Mutating a nanobody against a bacterial LexA family protein

A phenylalanine on one of the target's strands was the most distinctive residue of this site, an aromatic ring in a stretch that also held leucines, prolines and an acidic loop. The target was a bacterial LexA family protein, possibly just one domain of it, and the binder was a 122-residue nanobody (VHH). Nothing was tested at the bench: all structures and effects on binding came from a model.

Target sequence: MAFGGCVRKMCWPDAYPAATYLVRIRGDSLRDLGILDGDIAVVDRSIEARQGQVVVAVVRGEFTAKVLMFEGGIPVLRAANADYPDIRLQPEEDLEVFGVVTSIVCRGLVAA

Starting nanobody: QVQLQESGGGLVQAGGSLRLSCAVSGSIPSFKTMDWYRQAPGKQRELVASLSGRGDTNYADSVKGRFTITRDNAKNTVYLQMNSLKPEDTAVYYCHAIAYILRPGSRSADYWGQGTQVTVSS

This is the structural model for those sequences.
Amino acid sequence: MAFGGCVRKMCWPDAYPAATYLVRIRGDSLRDLGILDGDIAVVDRSIEARQGQVVVAVVRGEFTAKVLMFEGGIPVLRAANADYPDIRLQPEEDLEVFGVVTSIVCRGLVAA
Amino acid sequence: QVQLQESGGGLVQAGGSLRLSCAVSGSIPSFKTMDWYRQAPGKQRELVASLSGRGDTNYADSVKGRFTITRDNAKNTVYLQMNSLKPEDTAVYYCHAIAYILRPGSRSADYWGQGTQVTVSS
């Protein structure tokens, strides 16, 4: 599922840089990193993505949040959840990184 | 910044061999493809050989079985081994690369070298 419609900059007194975006997480593909459905990811668009970082990327026209890995110099988008397969690029496919997830804001501070 | 620099061109007799090198320097990205193109006088630039990041190769029909593209990741260098050279292989050979976009807002990462002359005499 794409992150449709929930991208906005967070406004703090100690505000994030201008290239910082708030993205709502949908689904549980990053569950093993403690990133849950409905969490807000703080996304930095000013930095280059590196192996091991959680990224928001566009693949096959769809936004996704995954761990960026490389195999033989080829980007692989890996879930932090064994129920999800790696997203592997075909030779002619593009990967576009939207930004690097630098922190997670939980969707609520109120216990259930 | 990424720069591609070709070397290894020159004059060779028909039936001979040359190996072209394309050295990649600067802030080296993850390349989606690395290719060799050539342009003979009065002709359009044409793809000769292509190497994907996965190692898949593709060759123009006119060079299949004679040319081999390889990569040495430790040296950030792509090679074109050219065997059984023919006068019709005479051209300027260009290294070309396309990188994955890992920095948001980056422009297209399409890189060209300056070219190296290959001349095959009969």

Residues are numbered straight along each chain, without an antibody numbering scheme. All mutations were in the nanobody's binding loops, CDR1 to CDR3. Each round was built on and compared with the best design up to that point, which I call the working design.

1. The first round changed Ser52 to Asn in CDR2 and Ile101 to Met in CDR3. The starting nanobody could not be placed reliably on the target, so neither old residue had contacts to describe. Predicted affinity was higher, and the pair became the working design. There was now a defined pose, in which Asn52 grazed the target's Pro91 and the backbone of Met101 hydrogen-bonded to the backbone of target Leu95 and Val97. That suggested CDR3 was lying along a strand edge. Backbone bonds need no particular side chain, though, and neither mutation could be credited alone.

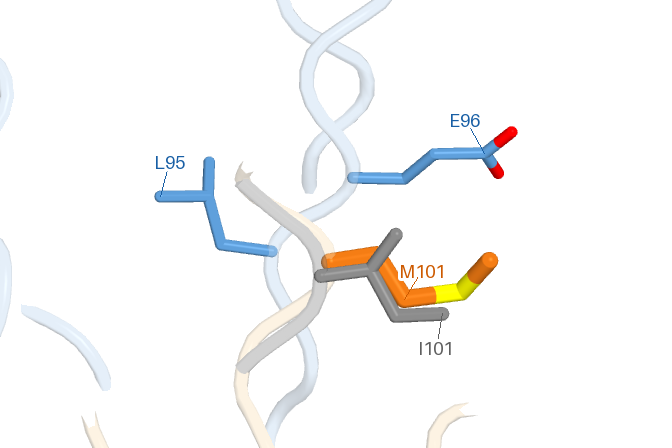
Ile101 to Met beside target Leu95 and Glu96, with the old side chain in gray, the new one in orange and target residues in blue. Each close-up shows one of several predicted models, with close polar atoms joined by dashes; the text follows the consensus of the predictions, so the two can differ.

2. Next, Arg54 went to Asn in CDR2 and Leu102 to Gln in CDR3. Arg54 had rested against target Ile74 and Pro91, while Leu102 had touched target Phe70 and shared a backbone hydrogen bond with Ala49. Computed binding went down, and both mutations were dropped. The model no longer settled on a pose. Asparagine lacks arginine's reach, and glutamine brings a polar amide to a spot where a hydrocarbon had met a ring, so either could have been responsible.

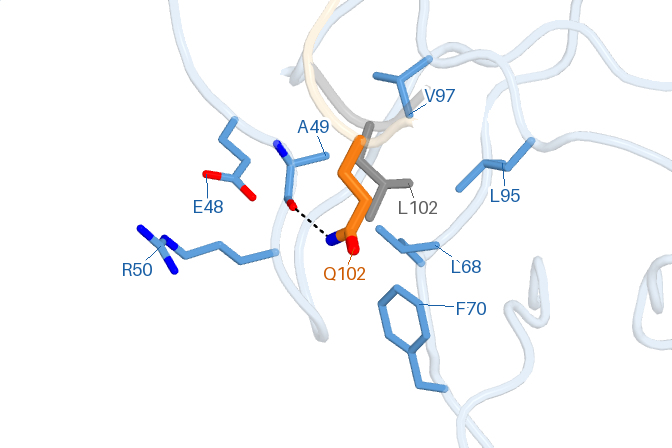
Leu102 to Gln, with target Ala49, Leu68, Phe70 and Leu95 among the residues drawn.

3. This round paired Lys32 to Asn in CDR1 with Gly105 to Trp in CDR3. Lys32 had lain against target Glu92 and hydrogen-bonded to its backbone, and Gly105 had only brushed target Arg45. The variant came out far behind in the prediction and was discarded. Its placement was uncertain. Removing a positive charge beside the acidic loop may have hurt, as may putting the largest side chain where there had been none.

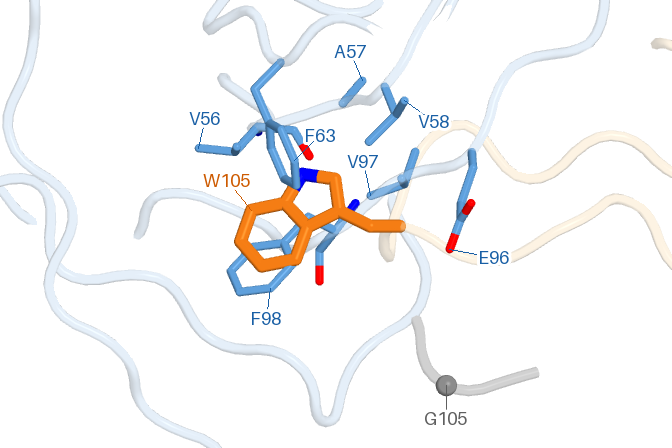
Gly105 to Trp, laid onto the earlier design's pose near target Val56, Phe63, Val97 and Phe98.

4. Two CDR3 positions changed together, Met101 to Thr and Ser106 to Arg. Met101 had made the backbone bonds to target Leu95 and Val97, whereas Ser106 had no consistent partner. Predicted affinity was about the same, so the working design stayed. Thr101 made only glancing contact with Leu95 and Val97, Arg106 skimmed Leu95 and Glu96, and the salt bridge from the nanobody's Arg103 to target Glu48 disappeared. The contacts did not explain why those losses cost so little.

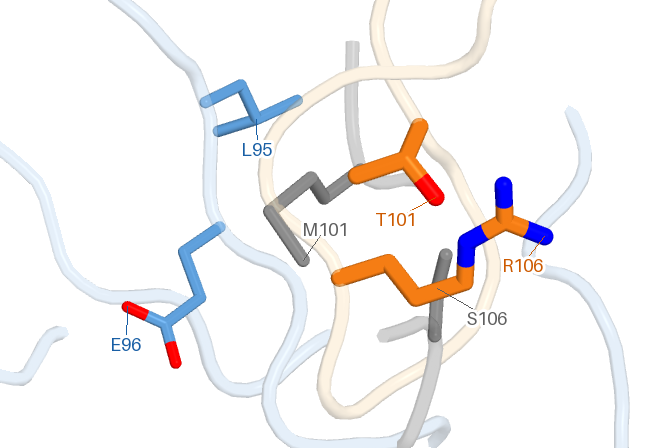
Met101 to Thr and Ser106 to Arg, next to target Leu95 and Glu96.

5. Leu102 to Phe was tried alone, at the CDR3 position that touched target Phe70 and bonded to the backbone of Ala49. The variant came out level in the prediction and was not adopted. The ring kept the backbone bond and reached across target Ala49, Leu68, Phe70, Pro75 and Leu95. Elsewhere the nanobody lost the Lys32 bond to Glu92, the Met101 bond to Val97 and the Arg103 salt bridge to Glu48. Better hydrophobic packing seemed to have been offset by lost polar contacts.

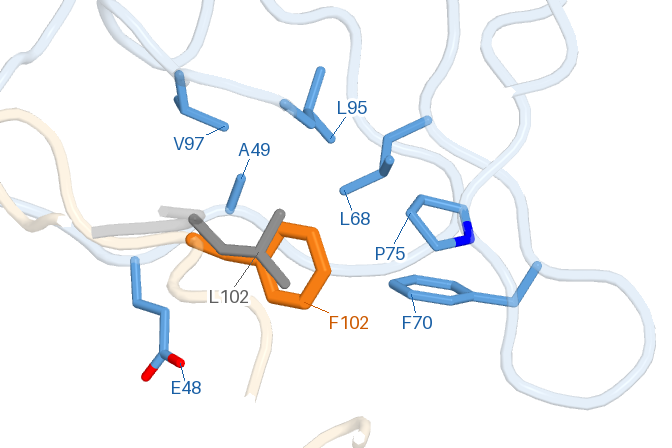
Leu102 to Phe among target Ala49, Leu68, Phe70, Pro75 and Leu95.

6. The same position then went from Leu102 to Ser, replacing the side chain that had leaned on target Phe70. Predicted affinity was much lower, and leucine stayed. No dependable pose remained. Serine could in principle make the same backbone bond to Ala49, so the likely problem was that a small polar side chain left the hydrophobic patch uncovered. The glutamine result in round 2 fitted that reading.

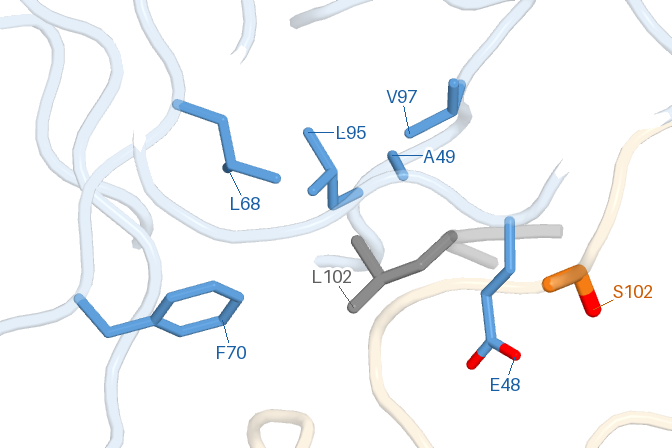
Leu102 to Ser, shown with target Ala49, Leu68, Phe70 and Leu95.

7. In CDR2, Gly53 was changed to Phe. The glycine had made only faint contact with target Gly72 and Ile74. This variant outperformed the working design in silico and replaced it. Phe53 lay against target Ile74, Gln90 and Pro91, while the nanobody's Asn52 settled onto Pro91 and its Leu102 reached Leu68. Lys32 lost its hold on Glu92, and Met101 its bond to Val97. The ring probably filled an empty space between the isoleucine and the proline, burying enough nonpolar surface to outweigh those losses.

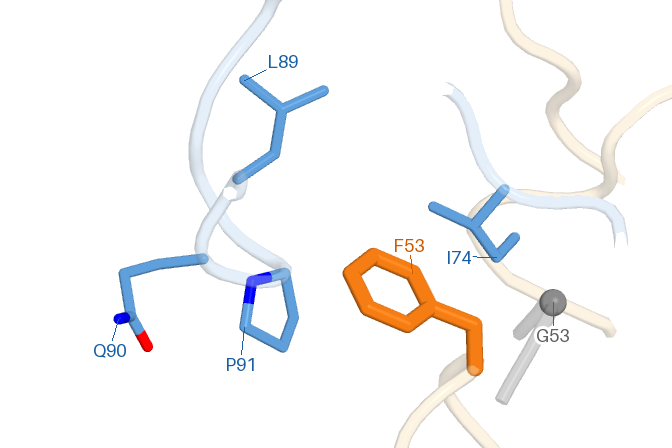
Gly53 to Phe beside target Ile74, Leu89, Gln90 and Pro91.

8. Gly105 to His followed in CDR3, where the glycine now had a backbone hydrogen bond to target Val97. Computed binding went down, so glycine was retained. His105 touched and hydrogen-bonded to target Arg45, and the nanobody's Arg103 pressed closer to Glu48. However, the Val97 bond was gone, Leu102 came off Leu68 and Pro104 came off Gly99. A side chain here apparently shifted the loop, and its new hydrogen bond did not cover the cost.

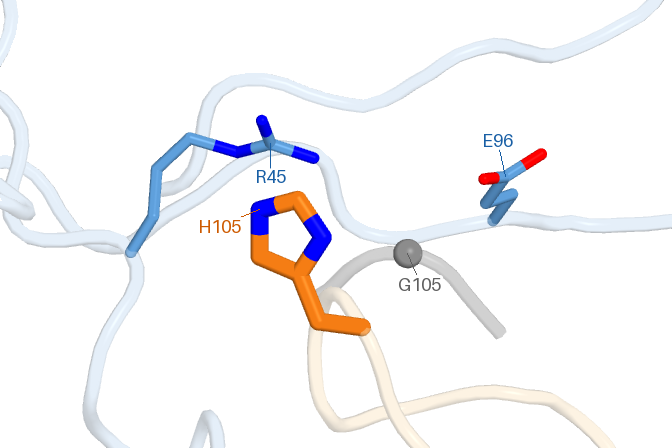
Gly105 to His near target Arg45 and Glu96.

9. Two CDR2 neighbors were mutated, Asn52 back to Ser and Phe53 to Arg. Asn52 had sat on target Pro91, and Phe53 had covered Ile74, Gln90 and Pro91. The pair underperformed badly in silico and was set aside. The model could not position the nanobody with confidence. A charged, flexible arginine was plausibly a poor substitute for the ring on that largely nonpolar surface, but the return to serine could also have contributed.

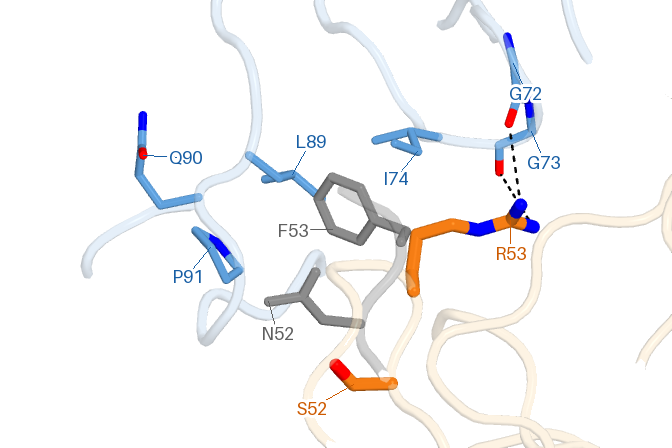
Phe53 to Arg and Asn52 to Ser, with target Ile74, Gln90 and Pro91 among the residues drawn.

10. Asn52 to Lys was a single mutation at the CDR2 residue resting on target Pro91. Predicted affinity was far lower, and asparagine stayed. There was no trustworthy pose to inspect. A lysine might have been expected to suit nearby target Glu92, so the contacts offered no clear explanation. The longer charged chain may simply not have fitted against the proline.

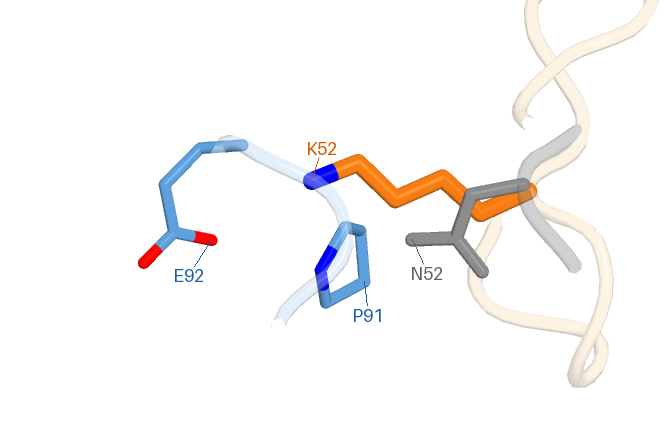
Asn52 to Lys, laid onto the earlier design's pose beside target Pro91 and Glu92.

11. Leu102 to Phe was tried again, now with Phe53 present. In this background the leucine touched target Ala49, Leu68 and Phe70 and kept its backbone bond to Ala49. The variant came out ahead in the prediction and became the working design. Phe102 preserved those contacts and added Pro75 and Leu95, with no losses elsewhere. The Lys32 and Met101 bonds that it had cost in round 5 were already gone, which may explain why the same packing now paid off. A mutation's value depended on the rest of the binder.

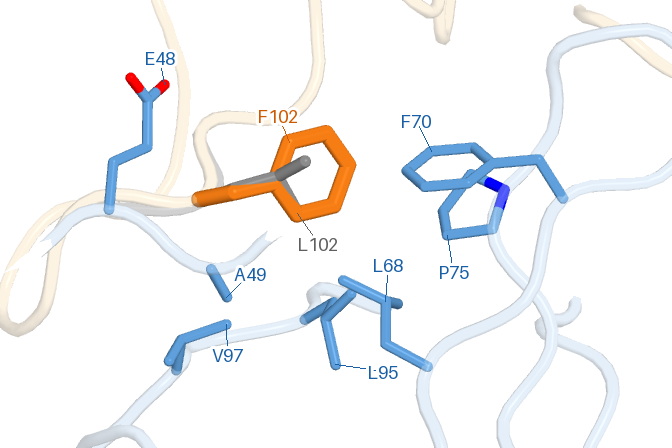
Leu102 to Phe in the Phe53 background, surrounded by target Ala49, Leu68, Phe70, Pro75 and Leu95.

12. This round combined Phe53 to Ile in CDR2 with Gly105 to Phe in CDR3. Phe53 had covered target Ile74, Gln90 and Pro91, while Gly105 lightly touched Arg45, Glu96 and Val97. Computed binding went down sharply, and neither mutation was kept. The pose became unreliable. Branched isoleucine may have matched the surface less well than a flat ring, but histidine had already hurt at 105, so the bulk added there was just as plausible a cause.

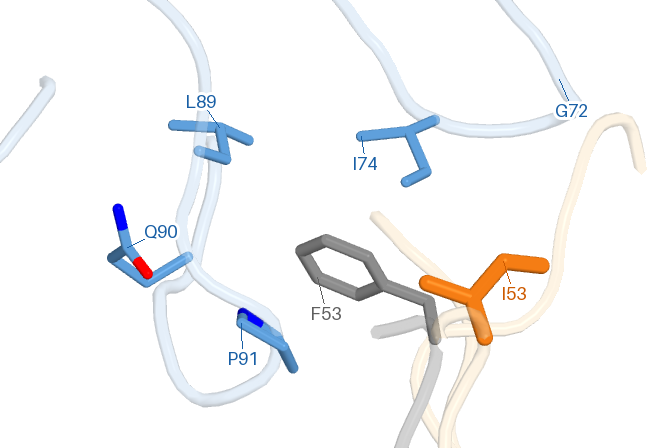
Phe53 to Ile near target Ile74, Leu89, Gln90 and Pro91.

13. In CDR1, Ser30 went to Tyr. The serine had hydrogen-bonded to the backbone of target Gly73. The variant fell far behind in the prediction, leaving the working design as it was. Tyr30 lay against target Phe70 and Gly73, but the hydrogen bond was lost. The position probably suited a small polar group close to the target backbone, and extra aromatic contact was no replacement.

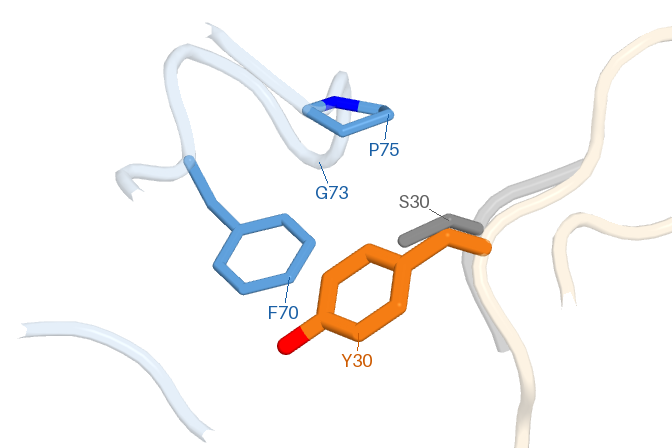
Ser30 to Tyr beside target Phe70, Gly73 and Pro75.

14. Ser30 to Tyr was then combined with Asn52 to Asp. The old residues had supplied the bond to target Gly73 and the contact with Pro91, respectively. Predicted affinity was again much lower, and the pair was rejected. Tyr30 sat on Phe70 and Gly73 as before, and Asp52 still touched Pro91. Since the tyrosine alone had caused a large drop, this said little about aspartate beyond its failure to rescue the design.

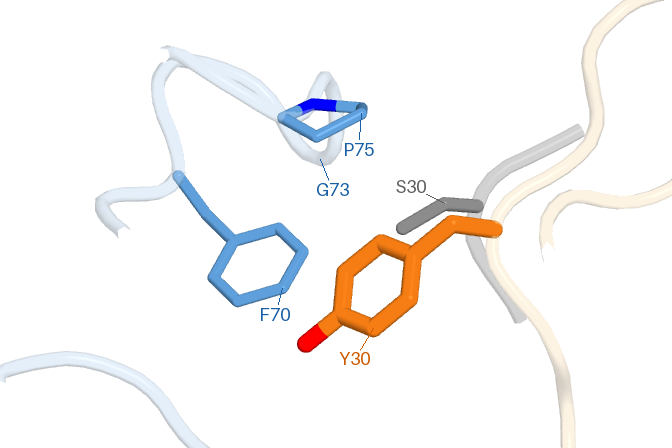
Ser30 to Tyr in the double mutant, with target Phe70, Gly73 and Pro75.

15. Pro104 to Glu altered a CDR3 residue that had nestled against target Arg45, Val97, Phe98 and Gly99. It underperformed by a wide margin in silico, so proline stayed. The model found no convincing placement. Although Arg45 offered a possible charge partner, glutamate gave up a compact nonpolar ring and the backbone rigidity that came with it. Both probably helped to seat the loop.

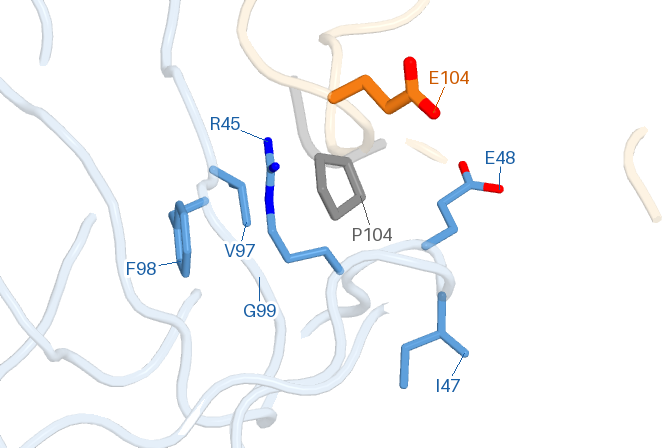
Pro104 to Glu among target Arg45, Ile47, Val97, Phe98 and Gly99.

16. Further along CDR3, Arg107 was changed to Gln. The arginine had shown no lasting contact with the target. Computed binding went down steeply, and the mutation was dropped. Gln107 actually gained a contact, with target Glu96, so direct contacts did not account for the result. One possibility was that arginine's positive charge had been attracted to the acidic stretch around Asp94 and Glu96 even without a fixed partner.

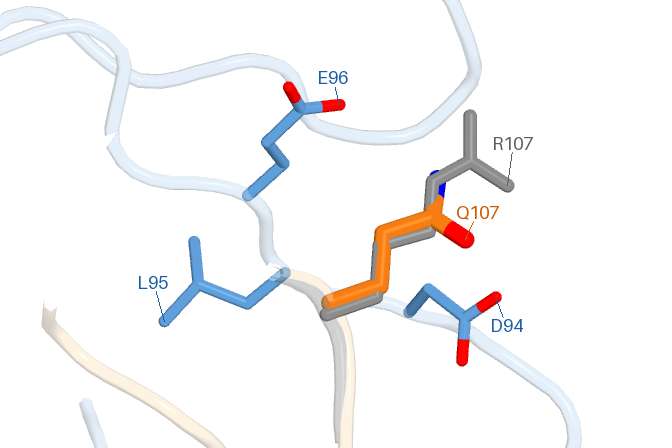
Arg107 to Gln near target Asp94, Leu95 and Glu96.

17. Tyr100 to Leu came next, at a CDR3 position that had lain against target Pro75, Leu89 and Leu95. Predicted affinity was far lower, and tyrosine was kept. The variant had no well-defined pose. Leucine matched those partners in being nonpolar, which suggested that the position also needed tyrosine's length, flat shape or hydroxyl.

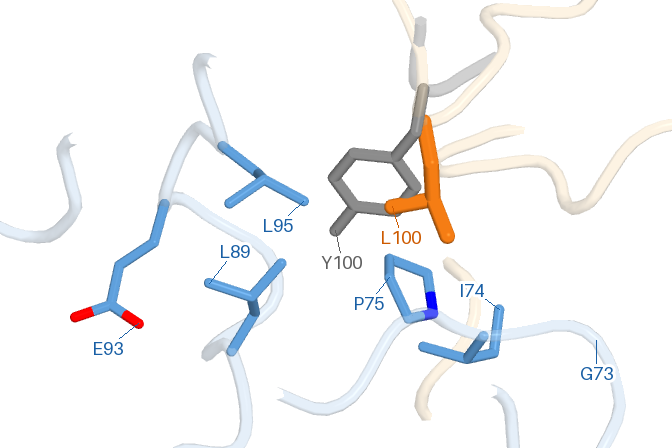
Tyr100 to Leu, laid onto the earlier design's pose near target Pro75, Leu89, Glu93 and Leu95.

18. Phe102 went back to Leu, together with Gly105 to Tyr. Phe102 had spanned target Ala49, Leu68, Phe70, Pro75 and Leu95, and Gly105 had skimmed Arg45, Glu96 and Val97. The combination came out well behind in the prediction, a large drop, and was discarded. Leu102 kept only Phe70 and its backbone bond to Ala49, while Tyr105 met target Arg45 and Ser46. Tyr100 picked up Ile74, and Met101 gained contact with Glu96 and a bond to Val97, but Pro104 left Gly99. Round 11 had already shown leucine to be the weaker option in the prediction, and tyrosine probably added to the loss by displacing the loop.

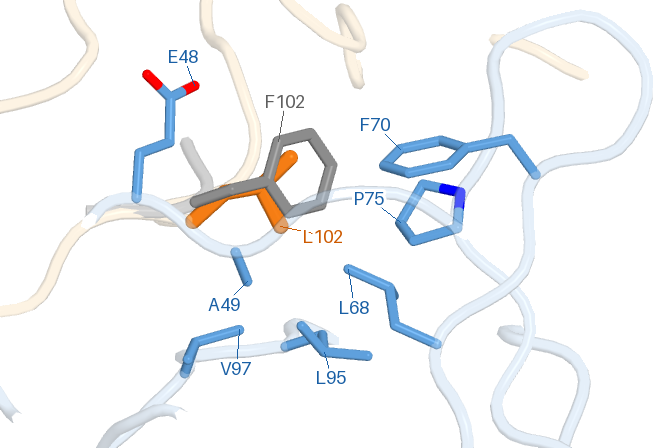
Phe102 to Leu, shown with target Ala49, Leu68, Phe70, Pro75 and Leu95.

19. This round changed Phe31 to Leu in CDR1 and Ser108 to Thr in CDR3. Phe31 had only grazed target Ile74, and Ser108 had no regular partner. Computed binding went up, and both mutations entered the working design. Leu31 still just brushed Ile74, and Thr108 lightly touched target Asp94. The clearer changes were elsewhere: Tyr100 gained a hydrogen bond to the backbone of Glu93 while leaving Leu95, and Arg107 moved against Asp94. The benefit was probably indirect, through how the loops sat, and could not be assigned to either mutation.

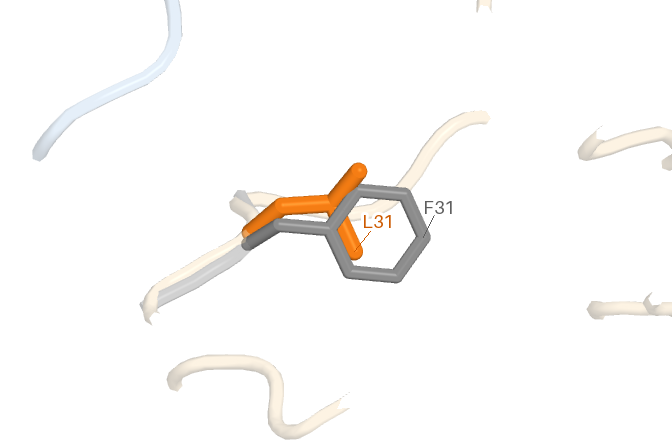
Phe31 to Leu, with no target residue close enough to be drawn.

The design from round 19 was the best overall. It carried Phe31 to Leu, Ser52 to Asn, Gly53 to Phe, Ile101 to Met, Leu102 to Phe and Ser108 to Thr. Its predicted affinity was far higher than that of the starting nanobody, and its interface was modelled with confidence.

Final nanobody: QVQLQESGGGLVQAGGSLRLSCAVSGSIPSLKTMDWYRQAPGKQRELVASLNFRGDTNYADSVKGRFTITRDNAKNTVYLQMNSLKPEDTAVYYCHAIAYMFRPGSRTADYWGQGTQVTVSS

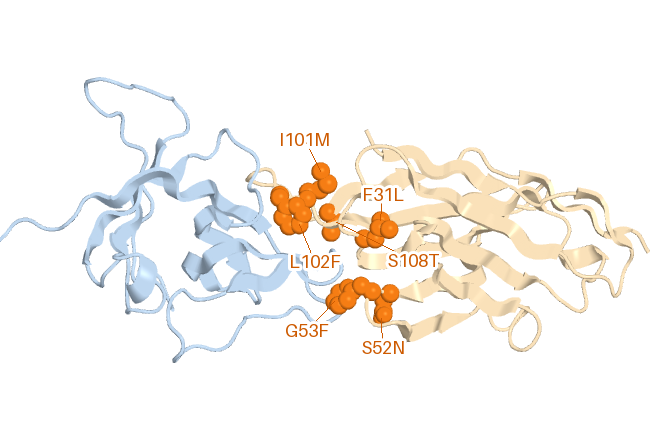
The whole final complex, with the target in pale blue, the nanobody in pale orange and the side chains that differ from the start as orange spheres.

For this target, the predictions favored aromatic side chains at three binder positions. Phe102 covered the target's hydrophobic patch around Leu68, Phe70, Pro75 and Leu95, Tyr100 lay against Pro75 and Leu89, and Phe53 covered Ile74 and Leu89 through Pro91. Beside them, the model preferred compact residues: Ser30 bonding to target Gly73, Asn52 on Pro91, Pro104 against Phe98 and Gly99, and Gly105 bonding to the backbone of Val97. Positive charges matched the acidic rim in the final model, with the binder's Lys32 and Arg107 forming salt bridges to Asp94 and its Arg103 to Glu48, while Arg54 hydrogen-bonded to Gln90. Of those four, only Arg107 was tested alone.

The predictions argued against a polar residue at binder position 102, leucine at 100, tyrosine at 30, lysine at 52, glutamate at 104, a bulky side chain at 105 and loss of the charge at 107. Added bulk was favored where it appeared to fill open hydrophobic surface, and disfavored where it displaced a hydrogen bond to the target's backbone at positions 30 and 105.